The starting design is a 66-residue helical minibinder, and its target is a 3-hydroxyacyl-CoA dehydrogenase NAD binding domain-containing protein.

Target: MSGAEAQPCVRAVAVIGAGTAGRGFALACAAAGFHVVLEDVMPANLRKAEAEFAGLGAPAGRLEMALTVEDAVREADLAVDFVPDELESKLEIFSLLDRMAPPKTILCTPSEALSITDLASCVYRPERCVAVRGSLAPGGAVKVLYPPAATAGTLRAVEGFLGALGVGAQTEPDPDAPALMKNLVRNQT

Starting binder: REFTPEELEANKQIGLAVRGKYVDEETFAEIKAAVDEIDDMDDLKDYMVESLKAIIAEWKARGLLR

This is the structural model for those sequences.
Amino acid sequence: MSGAEAQPCVRAVAVIGAGTAGRGFALACAAAGFHVVLEDVMPANLRKAEAEFAGLGAPAGRLEMALTVEDAVREADLAVDFVPDELESKLEIFSLLDRMAPPKTILCTPSEALSITDLASCVYRPERCVAVRGSLAPGGAVKVLYPPAATAGTLRAVEGFLGALGVGAQTEPDPDAPALMKNLVRNQT
Amino acid sequence: REFTPEELEANKQIGLAVRGKYVDEETFAEIKAAVDEIDDMDDLKDYMVESLKAIIAEWKARGLLR
């Protein structure tokens, strides 16, 4: 790939947290043809996901289970976390994902309140971070919020993923991103 | 992996801009002075995590969070 890092199409999806929302999302991704690894620290949540998946007919994709984030993200093109929507929880999971996932992996977080630019400022891959607001269920729609560092390749991969999942996407800059400080830095010298 | 000096500086500027949303000029100057002393990306990211947590905790304590 010439001159810029290529972002692969999303095929492998890690889903972090197997509560009701995470299980539903993982099943929808598997039904849509993705290779999904669903993670939870609680084996009971994973067993419930297994039972729900067995109830599907012939999904185009597949669903695997993991008890650790490291195992879930090993080959991931995109990771979606369903941890509580609060800063400490999101920072903990973003830091862990950033350390454990391959460099290619897009970090996608459902968040109605947090700034993706704030979260991305704490990781090494800010160009591969997005937040989503709205409904991630097939037939639903989300706003995809991106930090200033995001690349066009990341946004295309996210849009392609959501389109294949049947979720409408409207991509917007993070409204909470700070203004550039270029002039302030010069004036402070 | 190794980061260039340019990458380190770019990360510092973004991190400072984010934290500047929440603090007054005196506190910002303190954060900038601390960040200016950091010359390693791992140390910078550790600082960025801890400083943001501390700032938002103070924001909540003042009743500025919804």
């Amino acid at each position: 790939m010439s001159g810029a890092e290529a972002q692969p199409c999303v095929r492998a999806v890690a889903v972090i947290g197997a509560g009701t929302a995470g299980r539903g999302f993982a099943l929808a991704c598997a039904a849509a043809g993705f290779h999904v690894v669903l993670e939870d620290v609680m084996p009971a949540n994973l067993r419930k996901a297994e039972a729900e998946f067995a109830g599907l007919g012939a999904p185009a994709g597949r669903l695997e289970m993991a008890l650790t984030v490291e195992d879930a993200v090993r080959e991931a093109d995109l990771a979606v976390d369903f941890v509580p929507d609060e800063l400490e929880s999101k920072l903990e999971i973003f830091s862990l994902l950033d350390r454990m996932a391959p460099p290619k992996t897009i970090l996608c977080t459902p968040s109605e309140a947090l700034s993706i630019t704030d979260l991305a400022s704490c990781v090494y891959r800010p160009e591969r971070c997005v937040a989503v607001r709205g409904s991630l269920a097939p037939g639903g729609a989300v706003k995809v919020l991106y930090p200033p560092a995001a690349t066009a390749g990341t946004l295309r991969a996210v849009e392609g993923f959501l389109g294949a999942l049947g979720v409408g996407a409207q991509t917007e800059p993070d409204p909470d991103a700070p203004a550039l400080m270029k002039n302030l830095v010069r004036n402070q010298t | 992996r190794e980061f260039t000096p340019e990458e380190l500086e770019a990360n510092k500027q973004i991190g400072l801009a984010v934290r500047g949303k929440y603090v007054d000029e005196e506190t910002f100057a303190e954060i900038k002075a601390a960040v200016d002393e950091i010359d390693d990306m791992d140390d910078l990211k550790d600082y960025m995590v801890e400083s943001l947590k501390a700032i938002i905790a103070e924001w909540k304590a003042r009743g500025l969070l919804r």

The binder's first helix lies against target Asp118, Ser121 and Pro178, while its third runs past target Tyr124, Cys122, Leu91 and Leu87. All structures and changes in binding here are predicted, not measured. Each variant mutates the incumbent, the best binder so far.

## Variant 1: positions 16 and 32

Leu16 to Tyr and Lys32 to Arg replace residues that graze target Met181 and Gln188, respectively. For this variant, predicted affinity declines. Neither newcomer finds a steady partner, and the contacts do little to explain the loss.

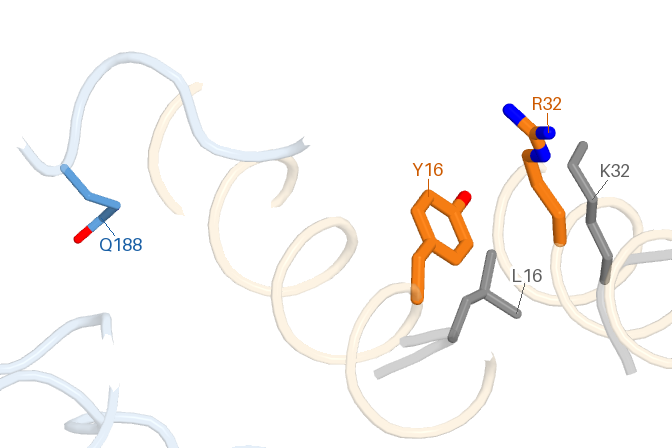
Leu16 to Tyr and Lys32 to Arg near target Gln188, with old side chains gray, new ones orange and target residues blue. Each close-up shows one of several predicted models, with close polar atoms joined by dashes; a bond that most other predictions lack is treated as absent in the text.

## Variant 2: positions 14 and 37

Ile14, resting on target Ser121, becomes Tyr, and Glu37, with no steady contact, becomes Gly. With both included, the binder is expected to outbind the incumbent. Tyr14 hydrogen-bonds to the target's Thr117 backbone and spreads across Ala120, Ser121, Pro126 and Met181. That coverage probably outweighs contacts lost by binder Ala17 and Asp42. Both mutations carry forward.

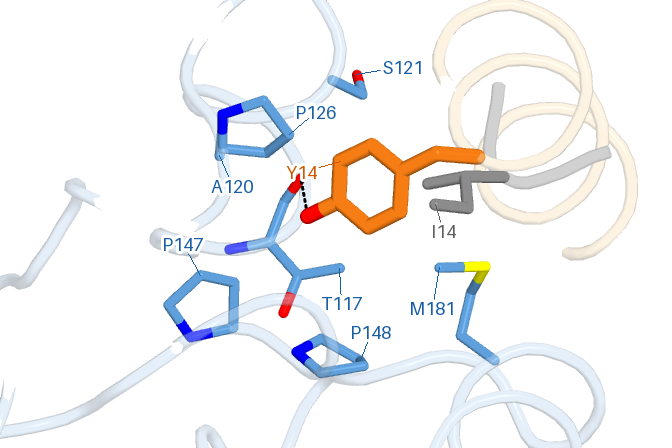
Ile14 to Tyr among target Thr117, Ser121, Pro126 and Met181.

## Variant 3: positions 1, 3 and 53

Arg1 to Leu and Phe3 to Met alter residues touching target Pro103 and Tyr124; Lys53 to Trp alters one beside target Glu88 and Leu91. Should these be made, predicted recognition deteriorates sharply. No reliable pose emerges, leaving the cause unclear.

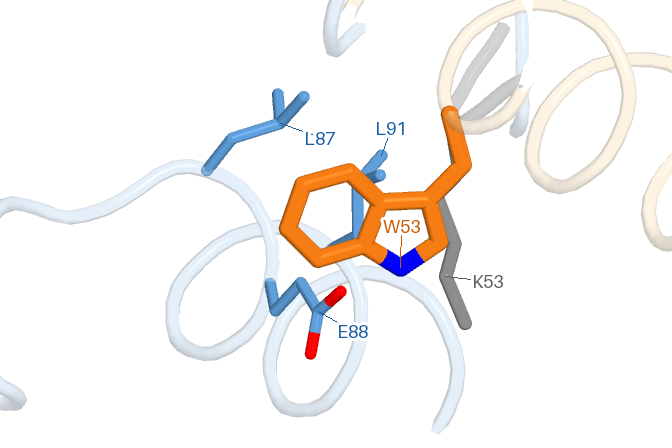
Lys53 to Trp, laid onto the incumbent's pose beside target Leu87, Glu88 and Leu91.

## Variant 4: positions 19 and 22

Arg19 to Glu and Tyr22 to Val replace hydrogen-bond partners of target Ser121 and Asp118, respectively. The computed verdict is severe impairment. The binder has no dependable placement, plausibly because valine's side chain cannot hydrogen-bond and glutamate brings negative charge near target Asp118.

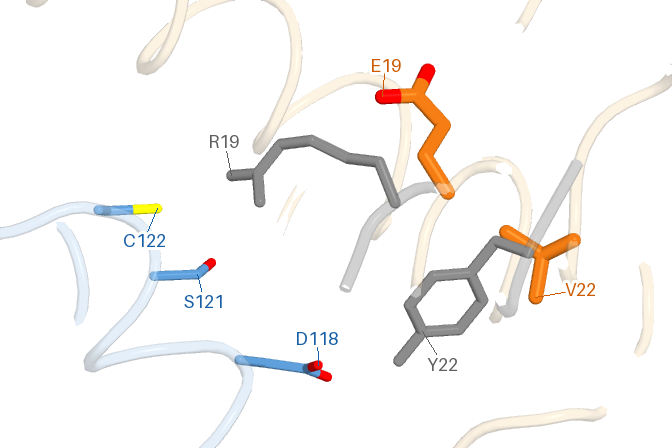
Arg19 to Glu and Tyr22 to Val, laid onto the incumbent's pose near target Asp118 and Ser121.

## Variant 5: positions 1, 14 and 45

Arg1 to Val changes the contact with target Pro103, Tyr14 to Arg the patch around target Ser121, and Lys45 to Leu a salt bridge to target Asp98. Following these mutations, the binder is predicted to bind more tightly.

Val1 has no steady partner, Arg14 meets target Pro126 and Ala149, and Leu45 settles against target Cys122, Val123 and Tyr124. Burying that largely nonpolar stretch may be worth more than the salt bridge, though no mutation is tested alone. All three stay.

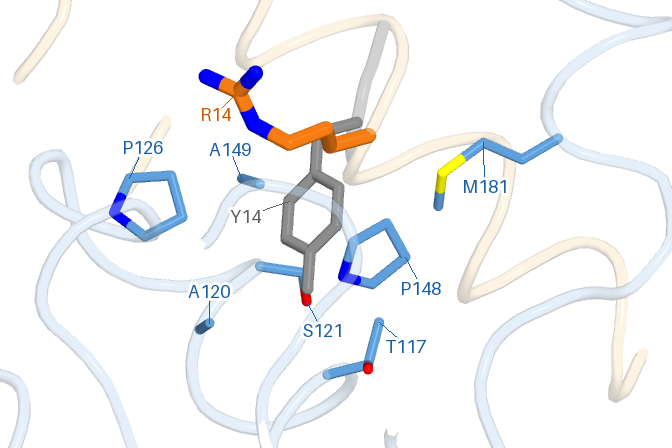
Tyr14 to Arg near target Ser121, Pro126 and Ala149.

## Variant 6: positions 45 and 53

Leu45, covering target Cys122 through Tyr124, becomes Pro, and Lys53, beside target Glu88 and Leu91, becomes Glu. For this pair, modelled affinity plunges, and no trustworthy pose remains. Proline likely disrupts the third helix, while glutamate may repel target Glu88.

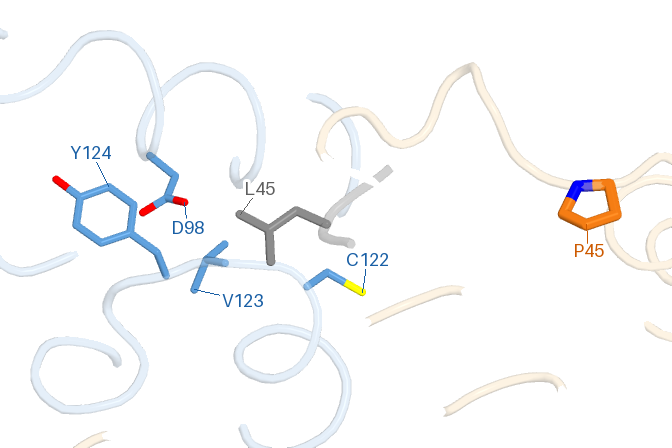
Leu45 to Pro, laid onto the incumbent's pose by target Cys122, Val123 and Tyr124.

## Variant 7: positions 11 and 56

Asn11 to His replaces a residue skimming target Val123, Tyr124 and Pro126, and Ile56 to Ser one lying against target Leu87. With these included, the binder is predicted to outperform the incumbent. His11 hydrogen-bonds to the target's Tyr124 backbone and leans on Pro126, while Ser56 only brushes target Leu87. The ring's closer fit is the likelier benefit. Both are kept.

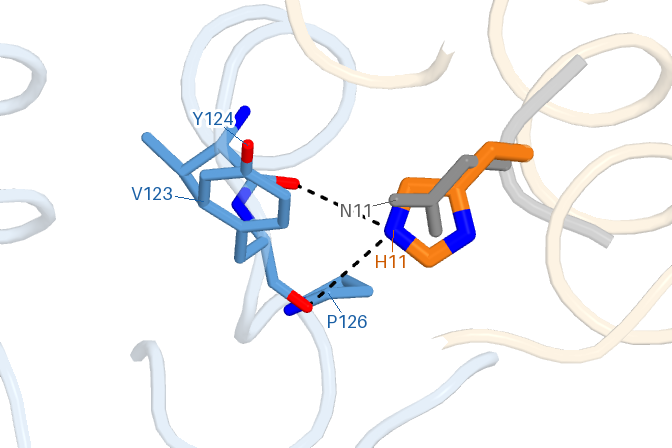
Asn11 to His beside target Val123, Tyr124 and Pro126.

## Variant 8: positions 42 and 66

Asp42, hydrogen-bonded to target Tyr124, becomes Trp, as does Arg66, which has no steady contact. Should both be made, recognition is expected to improve. Trp42 lies against target Arg99 and Tyr124, and Trp66 reaches target Leu87. These broad rings plausibly bury more surface at either end of the interface. Both join the incumbent.

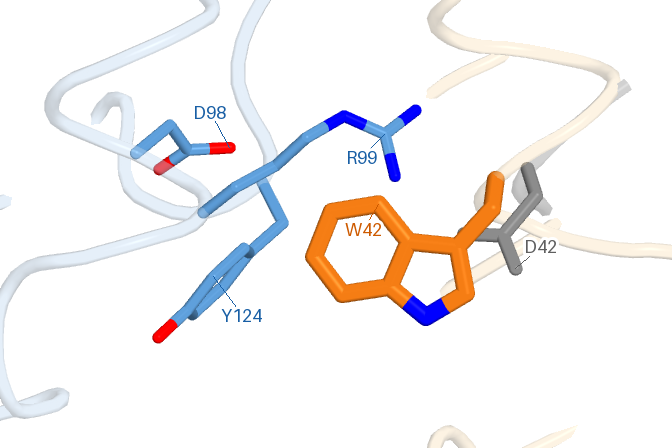
Asp42 to Trp near target Asp98, Arg99 and Tyr124.

## Variant 9: positions 52 and 53

Leu52, against target Leu87, Leu91 and Asp118, becomes Arg. Lys53, now salt-bridged to target Glu88 and Glu92, becomes Glu. The predicted verdict is heavy impairment, with no credible pose. Arginine probably fits poorly among the leucines, and glutamate would face like charges.

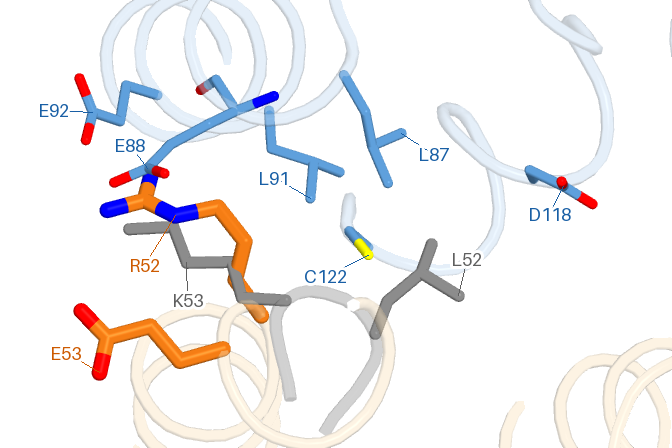
Leu52 to Arg and Lys53 to Glu, laid onto the incumbent's pose near target Leu87, Glu88, Leu91 and Glu92.

## Variant 10: positions 18, 42 and 48

Val18 to Tyr enlarges a residue nestled among target Thr117, Asp118, Ser121 and Pro178. Trp42 to Tyr alters the contact with target Arg99 and Tyr124, and Met48 to Lys that with target Cys122. Afterward, the binder is expected to bind far less tightly.

The pose moves: Tyr18 grazes target Glu92, Tyr42 meets target Arg186, and Lys48 pairs with target Glu88 and Glu92. Tyrosine may be too large for valine's niche, and the new salt bridges do not appear to compensate.

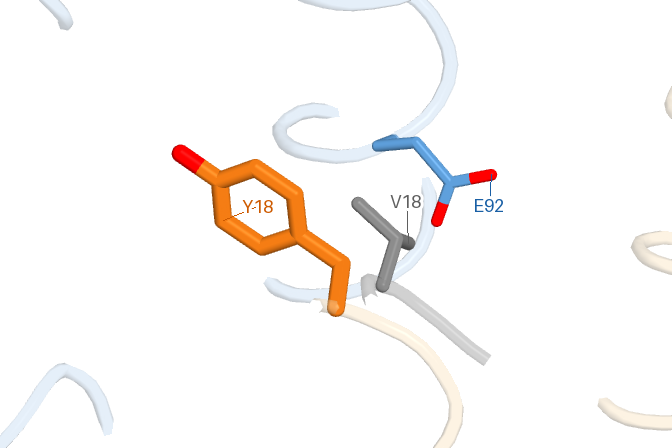
Val18 to Tyr near target Glu92, with the old binder laid onto the new pose.

## Variant 11: positions 1 and 3

Val1 to Ala and Phe3 to Leu shrink residues that both now touch target Tyr124. Predicted affinity holds about steady. Ala1 keeps its contact while Leu3's fades, suggesting that this loop contributes little. The incumbent stays.

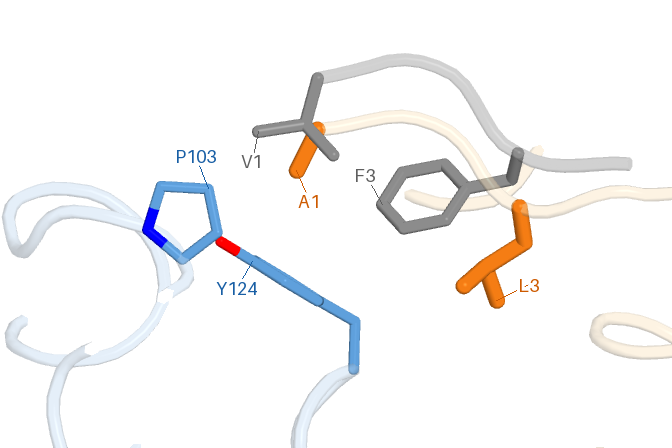
Val1 to Ala and Phe3 to Leu near target Pro103 and Tyr124.

## Variant 12: positions 21 and 42

Lys21 to Met replaces a residue that salt-bridges to target Asp118, hydrogen-bonds to the target's Asp176 backbone and touches Pro178. Trp42, against target Arg99 and Tyr124, reverts to Asp. With both included, the binder is predicted to underperform the incumbent.

In a shifted pose, Met21 retains only target Pro178, and Asp42 regains its hydrogen bond to target Tyr124. Losing either the lysine's charge or the tryptophan's surface could be responsible.

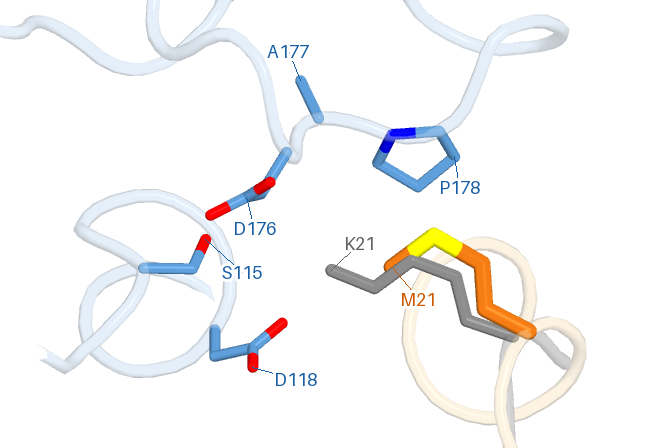
Lys21 to Met near target Asp118, Asp176 and Pro178.

## Variant 13: positions 22 and 53

Tyr22 to His changes a hydrogen-bond partner of target Asp118, and Lys53 to Asn the partner of target Glu88 and Glu92. Should these be made, computed recognition deteriorates.

His22 keeps the hydrogen bond and adds target Pro178, Leu180 and Met181. But the binder shifts, Asn53 makes only glancing contacts, and binder Lys21 loses its salt bridge. The missing charge pairs probably outweigh the gains.

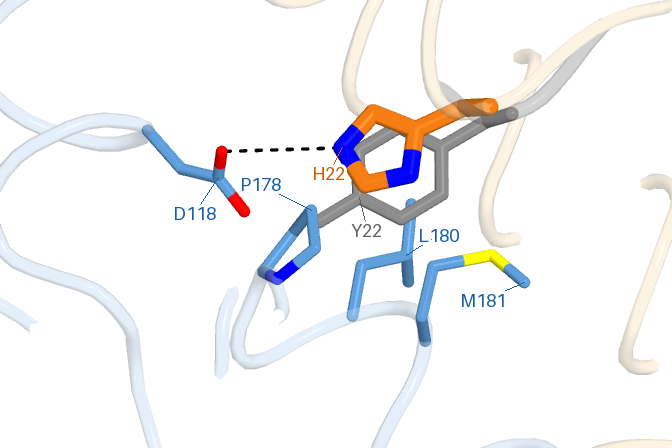
Tyr22 to His near target Asp118, Pro178, Leu180 and Met181, with the old binder laid onto the new pose.

## Variant 14: positions 3, 17 and 45

Phe3 to Leu, Ala17 to Trp and Leu45 to His alter contacts with target Tyr124, Pro178 and the Cys122 to Tyr124 stretch, respectively. The modelled verdict is major impairment.

The binder is displaced. Leu3 still meets target Tyr124, and His45 touches target Ser95 and Tyr124 while hydrogen-bonding to the Cys122 backbone. Trp17 merely skims target Thr117 and Asp176. Leu3 was tolerated earlier, so bulk at 17 or polarity at 45 is more suspect.

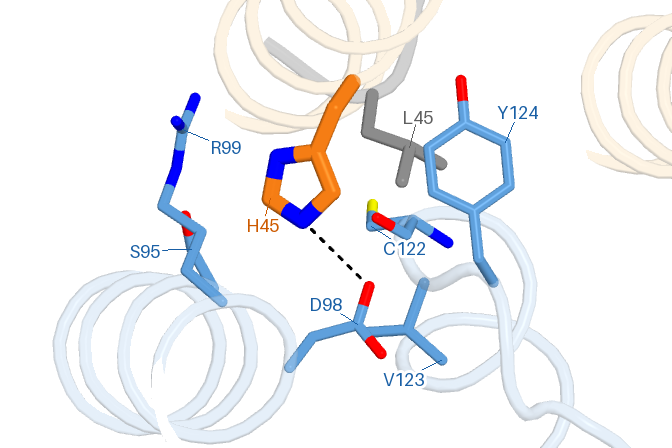
Leu45 to His near target Ser95, Cys122 and Tyr124, with the old binder laid onto the new pose.

## Variant 15: positions 11 and 21

His11, now touching just target Pro126, becomes Arg, and Lys21, linking target Asp118, Asp176 and Pro178, becomes Ser. Following these mutations, predicted binding is much weaker.

Arg11 keeps target Pro126 and gains bonds to target Glu127 and the Tyr124 backbone, but the pose shifts and Ser21 holds only target Pro178. As with Met21, losing the lysine's polar links is a likely cost.

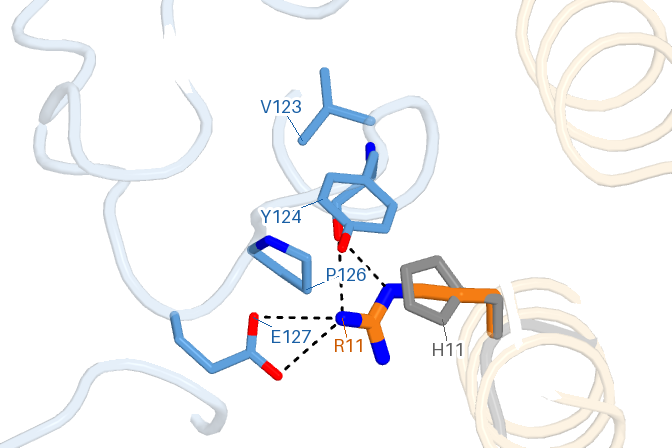
His11 to Arg near target Tyr124, Pro126 and Glu127, with the old binder laid onto the new pose.

## What the target wants

The best design is variant 8, with a confidently modelled interface and far better predicted binding than the start. It carries Val1, His11, Arg14, Gly37, Trp42, Leu45, Ser56 and Trp66.

Final binder: VEFTPEELEAHKQRGLAVRGKYVDEETFAEIKAAVDGIDDMWDLLDYMVESLKAISAEWKARGLLW

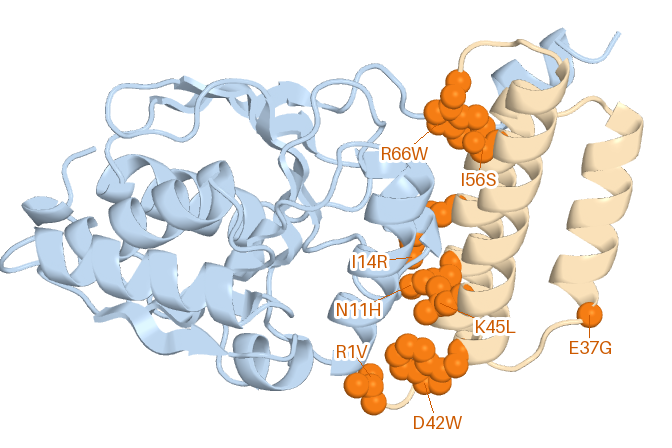
The final complex, with the target pale blue, the binder pale orange and side chains that differ from the start as orange spheres.

Mutations always came in groups, so individual roles are inferred. On the binder's first helix, the predictions favor compact Ala17 and Val18 by target Pro178, hydrogen-bond donors at 19 and 22 for target Ser121 and Asp118, and positively charged Lys21 for target Asp118. His11 and Arg14 cover target Pro126.

On the third helix, they favor nonpolar Leu45, Met48 and Val49 around target Cys122, Leu52 against target Leu87 and Leu91, and Lys53 facing target Glu88 and Glu92. Tryptophan suits position 42, by target Arg99 and Tyr124, and the terminal position 66, by target Leu87.

The predictions argue against bulky rings at 17 or 18, proline or histidine at 45, charges at 48 or 52, glutamate at 19, and giving up either lysine at 21 or 53.